User: The target is the ribonuclease P protein component from a Planctomycetota bacterium: MQPSPTDLRFPLARHRLNGAGFQRAYRHGRRARGSSFTVVVHPNGLKVRRMGLSVGKRCWKSAVRRNRVRRVFREAFRLVQAQLPQGIDVVLIASTPRLEPDLHLIQSDLNKLGWKAWRRYHEAHPELGSSETDG

The starting nanobody, numbered sequentially, is: QVQLQESGGGVVGPGGSLRLACAFSGRTSSIFVMAWFRQTPGEERDFVAAISIKGGYTSYGDFVEGRFTITRDNAKNTVNLQMNFLKPEDTADYYCAAQDVNSSYASYDYWGQGTQVTVSS

Computed backbone of the complex, before any changes:
Amino acid sequence: MQPSPTDLRFPLARHRLNGAGFQRAYRHGRRARGSSFTVVVHPNGLKVRRMGLSVGKRCWKSAVRRNRVRRVFREAFRLVQAQLPQGIDVVLIASTPRLEPDLHLIQSDLNKLGWKAWRRYHEAHPELGSSETDG
Amino acid sequence: QVQLQESGGGVVGPGGSLRLACAFSGRTSSIFVMAWFRQTPGEERDFVAAISIKGGYTSYGDFVEGRFTITRDNAKNTVNLQMNFLKPEDTADYYCAAQDVNSSYASYDYWGQGTQVTVSS
């Protein structure tokens, strides 16, 4: 697939989580489990959000189906990432074969789970929060 | 279940400032994120800013370019949007929105009625 000129304004390489970042988020991040997938977040010290995917054969025996799930997750991230906290690494873990790859529903869940996981990270690391004390 | 009421809209000249407020009430215990969106007739809603109720973490739409600041006052159950250096392009209806983590149908579950901001020369 050849990118259009507008596709080049979202450089996927800068938003792709490398192996070290994936392992750091997986080991030290905080997670929020949804009905169909789990979101893990960890701060990255950058100005961009980055995403990693875990779509395993345990839940999805067909490679075609796994690739469809990955494509929908990548598009959901592209559409939602500006609404998430700045400078986080996000790992999406597909955890149920009942996951329906509906882009709209995955967008809303990614948004909600991303903020919930980040809240949990803040709760575990209270020195990272804003200058205001939570009430 | 949750009620949102915007205030603070109005008419201002280019370069001016306005401060929008959103009061939220009702069953607010599952509300984690409050946000502002804006919309002009015939256009899709644009994301303006979001803030987490706990921790005060923020996110801004690209067009904001540092001109707007979202803040929260948890004691008053309000979220504010300070808008500075306003441009005619900022003319829109501004909507407050709240995210309920227990729903999966939309990214934001509750919306206010909107408050009009007009930037005119």

Reply: Every structure and every effect on binding here comes from a model's predictions, not from an assay.

User: The first mutant combines T58V, S59K, S104Q and S107W. Binder T58, S59 and S104 only graze the target, while S107 rests against target N111. Would you expect these changes to loosen the hold?

Reply: Yes, the predicted hold is far looser, and no reliable pose emerges. Lysine and tryptophan may be too bulky for spots that held serine, but four simultaneous changes leave the cause open.

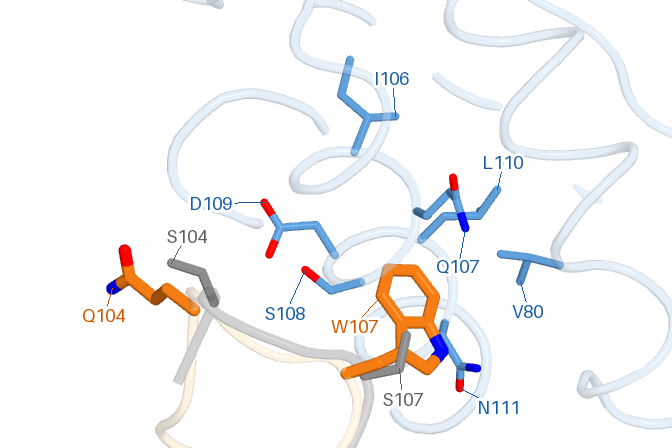
S107W and S104Q overlaid on the parent pose near target S108, D109 and N111, with old side chains gray, new ones orange and target residues blue. Dashes in these pictures mark polar contacts in a single prediction; the description keeps to bonds found in a majority of the models.

User: Binder S104, in CDR3, brushes target D109 and K112. How would you describe the impact of S104G alone?

Reply: Negligible, by the prediction. Glycine still brushes K112, and binder S107 gains a hydrogen bond to target S108. The serine side chain at 104 seems to add little. The parent sequence stays as it is.

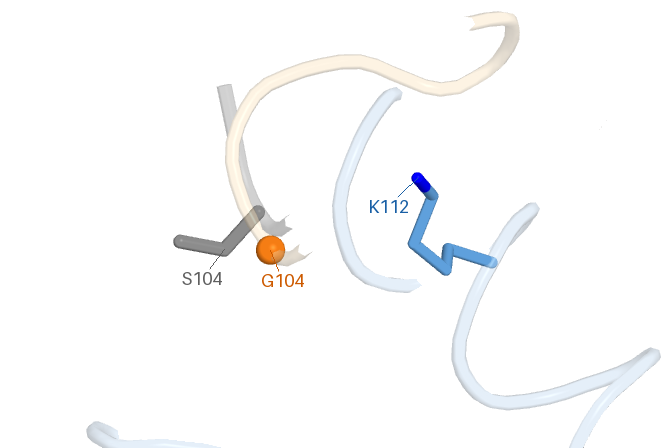
S104G beside target K112, with the old binder overlaid on the new pose.

User: Take F32I, Y57L, S59T and S107V. Binder F32 lies against target K116 and R119. Y57 contacts target W118, H122, L128 and G129, hydrogen-bonding to H122 and the G129 backbone. S59 grazes the patch around target Q83, and S107 meets N111. What's the effect?

Reply: Negative, and strongly so in the model, which cannot place the binder with confidence. Losing two aromatic rings and the tyrosine hydroxyl could be costly, though no change is isolated.

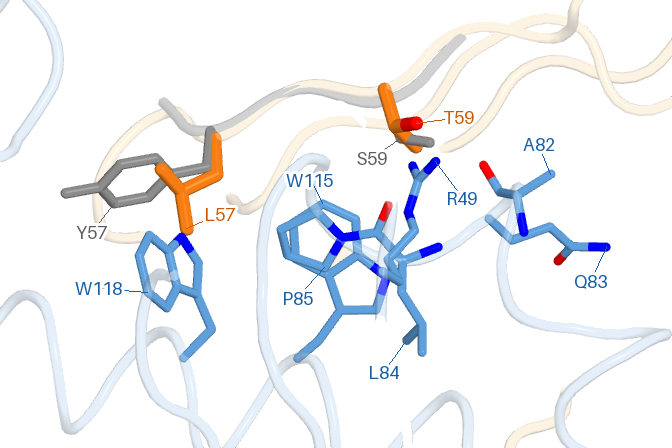
Y57L and S59T overlaid on the parent pose near target Q83, W115 and W118.

User: Would you expect S107G, which removes the binder side chain resting on target N111, to loosen the hold?

Reply: No, it is predicted to tighten it. Glycine only skims target S108 and K112, but the contacts of CDR3 shift. Binder V101 and S103 gain backbone hydrogen bonds to target K116, while Q99 loses its bond to N111, and S103 and A106 lose theirs to K112. Glycine may let the loop settle more favorably along the helix. This mutant becomes the parent sequence.

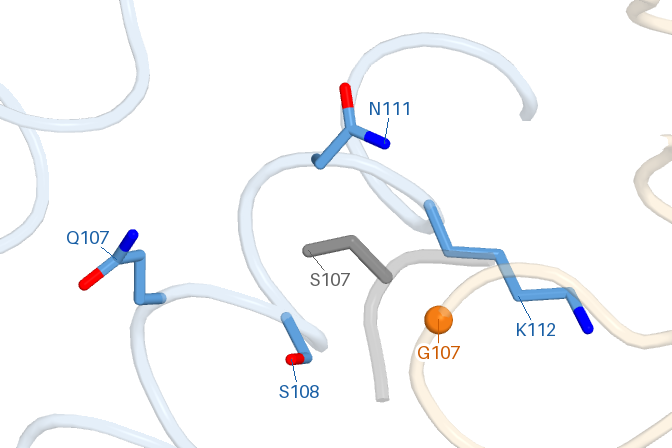
S107G near target S108, N111 and K112.

User: Binder S59 now sits against target Q83 and hydrogen-bonds to its backbone, and binder Q99 leans on target K112. How would you describe the impact of S59N with Q99E?

Reply: Very negative, most likely, as the model finds no convincing pose. Glutamate beside a lysine looks reasonable, so crowding by asparagine is one suspect, but the pair cannot be separated.

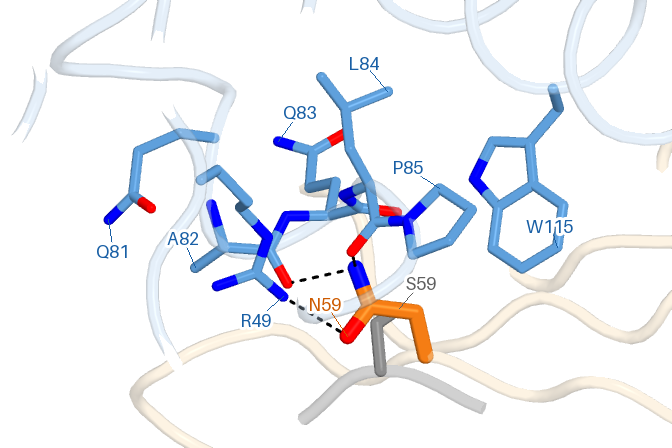
S59N near target A82, Q83 and L84.

User: Consider V33L, Y57W, S59Y and D100L. Binder V33 contacts target W115, Y57 lies against W118 and H122, S59 bonds to Q83, and D100 grazes K112 and K116. What's the effect on binding?

Reply: Sharply negative in the prediction, with no dependable pose. Three of the changes enlarge side chains already touching the target, so overcrowding is plausible. The fourth removes a negative charge near two lysines.

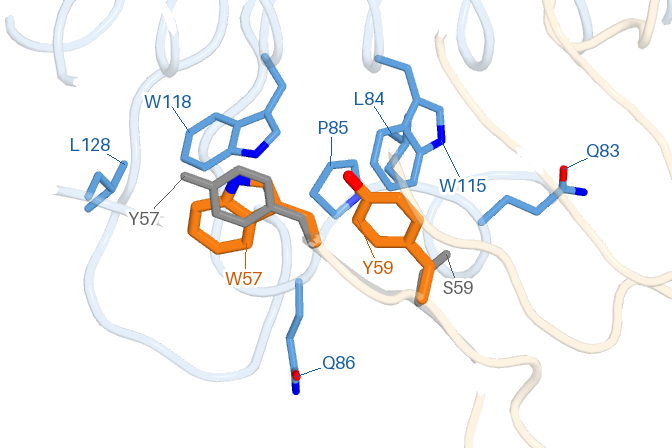
Y57W and S59Y overlaid on the parent pose near target Q83, W115 and W118.

User: Binder K54 sits near the like charge of target R119. Binder V101 touches target K116 and R119, with a backbone hydrogen bond to K116. Would you expect K54S with V101D to loosen the hold?

Reply: No, the modelled hold tightens. D101 keeps the backbone bond and forms salt bridges with both K116 and R119, while S54 lightly touches target H122. Binder S103 loses its bond to K116. Removing a repulsion and adding an attraction both seem to suit this basic patch, though their shares are unknown. Both changes enter the parent sequence.

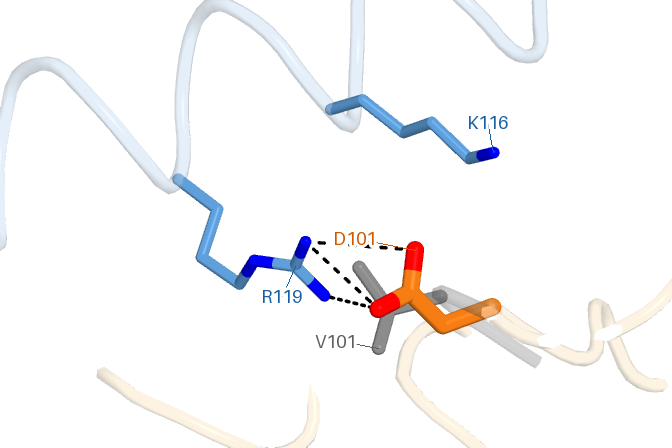
V101D beside target K116 and R119.

User: Binder F32 now nestles against target K112, W115 and K116, and binder S103 skims K112. How would you describe the impact of F32K with S103D?

Reply: Markedly negative, the model suggests. K32 contacts only target R119, and D103 still just skims K112. Binder D101 loses its salt bridge and hydrogen bond to K116, and Y105 its backbone bond to K112. Trading a ring for a positive charge among basic residues is a likely cause, although S103D may contribute.

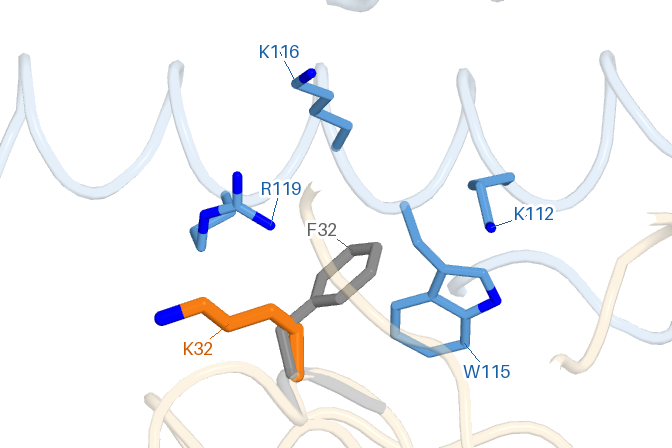
F32K near target K112, W115, K116 and R119.

User: What's the effect of V33F, Y57I, S59D and A106E? Binder V33 touches target W115, Y57 touches W118 and H122, S59 bonds to Q83, and A106 rests on target S108 and D109.

Reply: Heavily negative, as computed, and the pose is uncertain. Glutamate could be repelled by target D109, phenylalanine could crowd W115, and isoleucine lacks the tyrosine ring. Any of the four changes might be responsible.

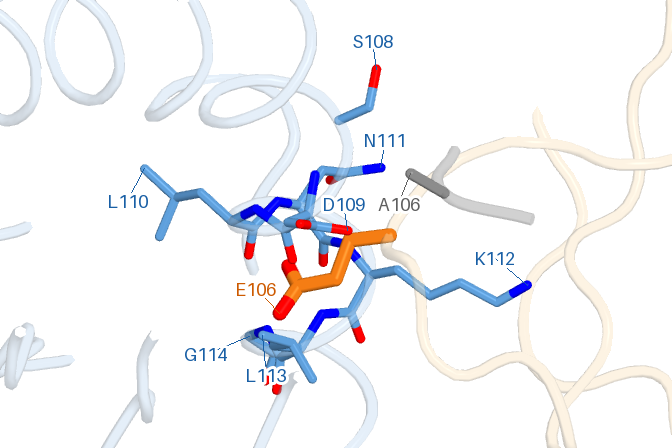
A106E overlaid on the parent pose near target S108, D109 and K112.

User: The binder's own D109 forms a salt bridge with target K112. Would you expect D109S to loosen the hold?

Reply: No, the predicted hold is about the same. Serine makes no lasting contact, and binder D101 loses its backbone bond to K116. However, binder Q99 regains its bond to target N111 and S103 its bond to K112, which may compensate. The parent sequence keeps the aspartate.

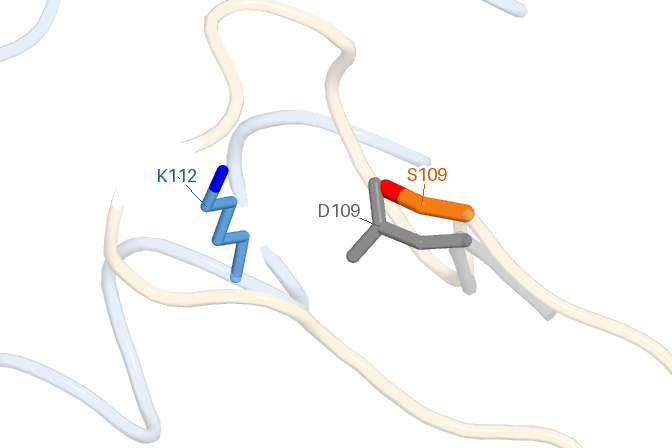
D109S near target K112.

User: Binder V33 lies against target W115, and binder S54 just reaches target H122. How would you describe the impact of V33G with S54L?

Reply: Most likely very negative, since the model no longer settles on a pose. Glycine removes a hydrophobic contact with the tryptophan, and leucine adds bulk near H122. Either could explain it.

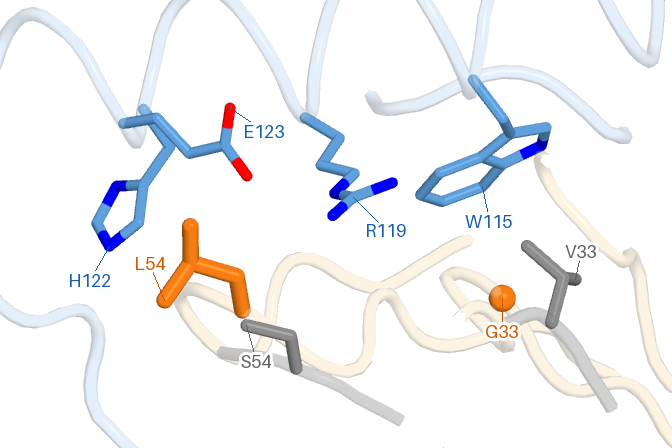
S54L and V33G near target W115, R119 and H122.

User: What's the effect of S59Y alone, replacing the binder serine that bonds to the backbone of target Q83?

Reply: Negative, by a wide predicted margin, with no trustworthy pose. This change suffices by itself, which suggests there is no room for a ring beside Q83. It could also account for the earlier mutant containing S59Y.

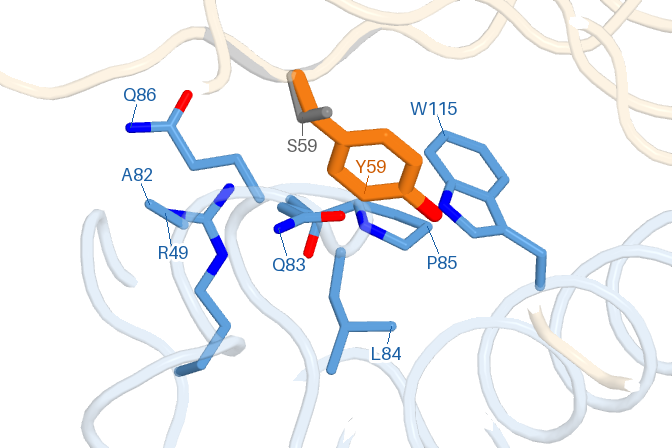
S59Y overlaid on the parent pose near target Q83, L84 and W115.

User: Would you expect S59Q, at that same contact with target Q83, to loosen the hold?

Reply: Yes, greatly, according to the model, and the binder again has no clear placement. Glutamine can form hydrogen bonds as serine does, so its length is the more likely problem.

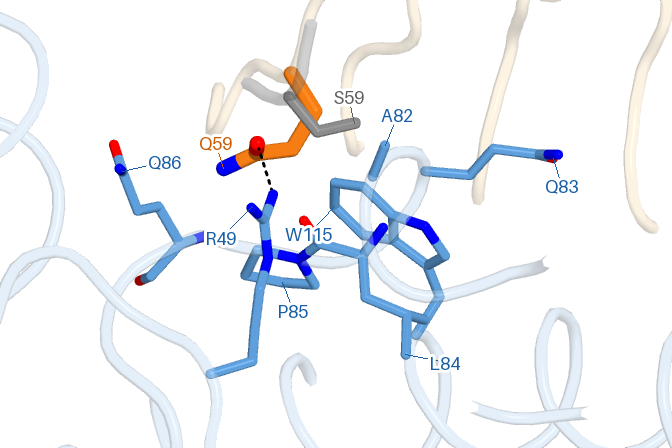
S59Q near target R49, Q83 and W115.

User: Binder I53, in CDR2, has no persistent contact with the target. How would you describe the impact of I53L?

Reply: Negligible, most likely. Leucine also stays clear of the target in the model, so this conservative swap has little to alter. It is not carried forward.

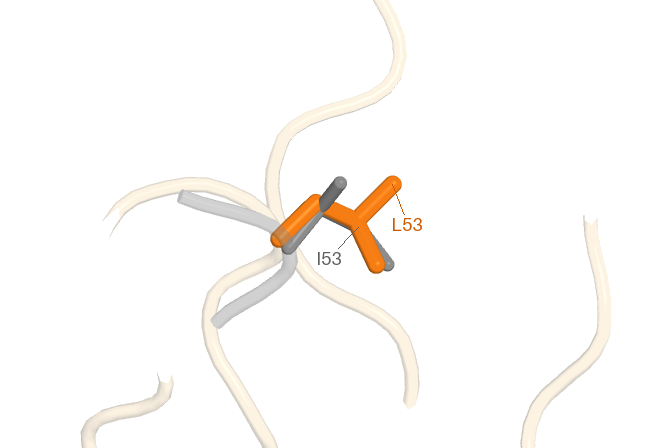
I53L, with no target residue close enough to be drawn.

User: Take S52Q, D101Y, Y108H and D109T. Binder S52 touches target W115, D101 pairs with K116 and R119, Y108 grazes Q83 and N111, and D109 pairs with K112. What's the effect?

Reply: Strongly negative in the prediction, without a credible pose. Both aspartates lose their charge. Since D109S was tolerated, losing D101 or crowding W115 with glutamine seems more suspect, but neither is tested alone.

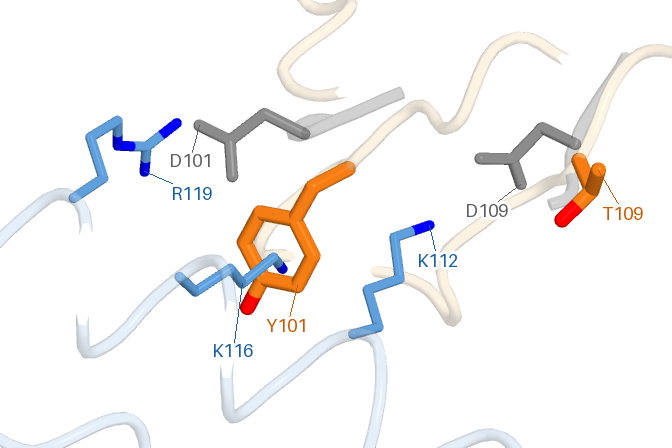
D101Y and D109T overlaid on the parent pose near target K112, K116 and R119.

User: Would you expect Q99M, N102D, A106G and G107D to loosen the hold? Binder Q99 leans on target K112, N102 has no stable contact, A106 rests on target S108 and D109, and G107 skims S108 and K112.

Reply: No, they are predicted to tighten it. M99 reaches W115 as well as K112. D107 sits against S108 and N111, hydrogen-bonds to N111 and makes a backbone bond to K112. G106 touches only lightly, and D102 still has no stable contact. Binder S103 regains a backbone bond to K112, while F32 and Y105 lose contacts there. Added hydrophobic packing and acidity near a basic helix may both help, but the credit belongs to the set. All four join the parent sequence.

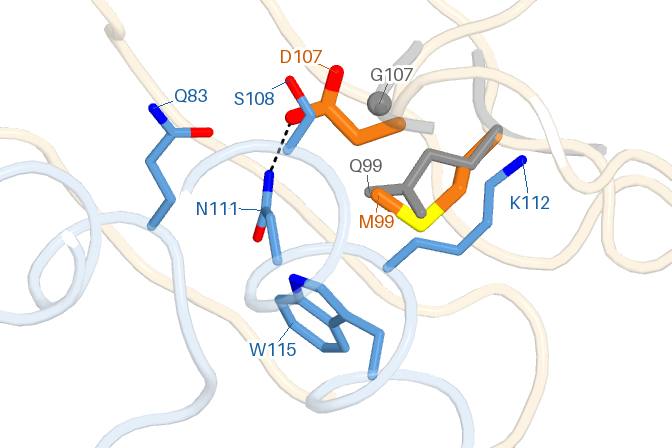
G107D and Q99M near target S108, N111, K112 and W115.

User: Binder S59 still bonds to the backbone of target Q83. How would you describe the impact of S59K?

Reply: Severely negative, the model indicates. Lysine touches Q83 and bonds to the backbone of target A82, but brings its charge close to target R49. CDR3 gains some hydrogen bonds and loses one, while binder S52 loses contact with W115 and S54 its backbone bond to H122. The long side chain probably displaces CDR2, with repulsion adding to the cost.

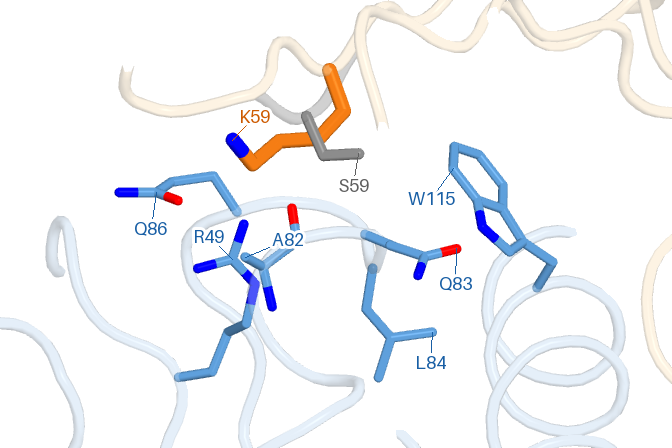
S59K near target R49, A82 and Q83.

User: What's the effect of S59A, which removes the binder hydroxyl facing target Q83?

Reply: Neutral, as predicted. Alanine loses the hydrogen bond but fits against target Q83 and L84, and binder F47 gains contact with target A82. Given the tyrosine, glutamine and lysine results, small size appears to matter more than the bond. The parent sequence keeps serine.

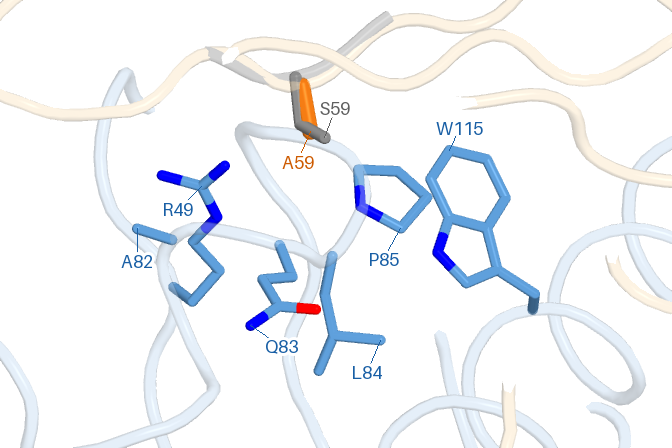
S59A near target A82, Q83 and L84.

User: Which design comes out best, and what does this target want from a binder?

Reply: The best carries K54S, Q99M, V101D, N102D, A106G and S107D, the last reached by way of glycine. It has a confidently modelled interface and is predicted to bind far better than the start: QVQLQESGGGVVGPGGSLRLACAFSGRTSSIFVMAWFRQTPGEERDFVAAISISGGYTSYGDFVEGRFTITRDNAKNTVNLQMNFLKPEDTADYYCAAMDDDSSYGDYDYWGQGTQVTVSS

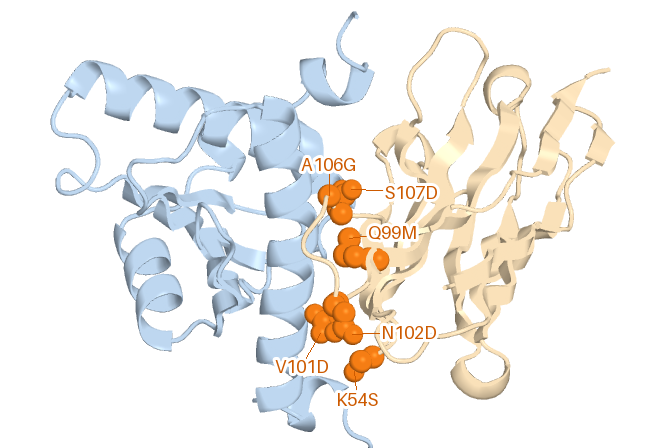
The final complex, with the target pale blue, the binder pale orange and side chains that differ from the start as orange spheres.

The predictions favor an acidic CDR3 along the target's basic helix. Binder D101 pairs with target K116 and R119, D107 hydrogen-bonds to N111, and the loop's backbone engages K112. The salt bridge from binder D109 appears dispensable, and positions 53 and 104 tolerate the modest swaps tried.

They also favor surrounding target W115 with hydrophobic F32, V33 and M99 and the small S52, and keeping Y57 against target W118 and H122, although the evidence for these comes from contacts and combined changes. The clearest preference is at binder position 59, which needs a small residue, serine or alanine, beside target Q83, where framework F47 also rests. Avoid long or bulky side chains there, and be wary of positive charge at binder positions 32, 54 and 59, which face the target's lysines and arginines.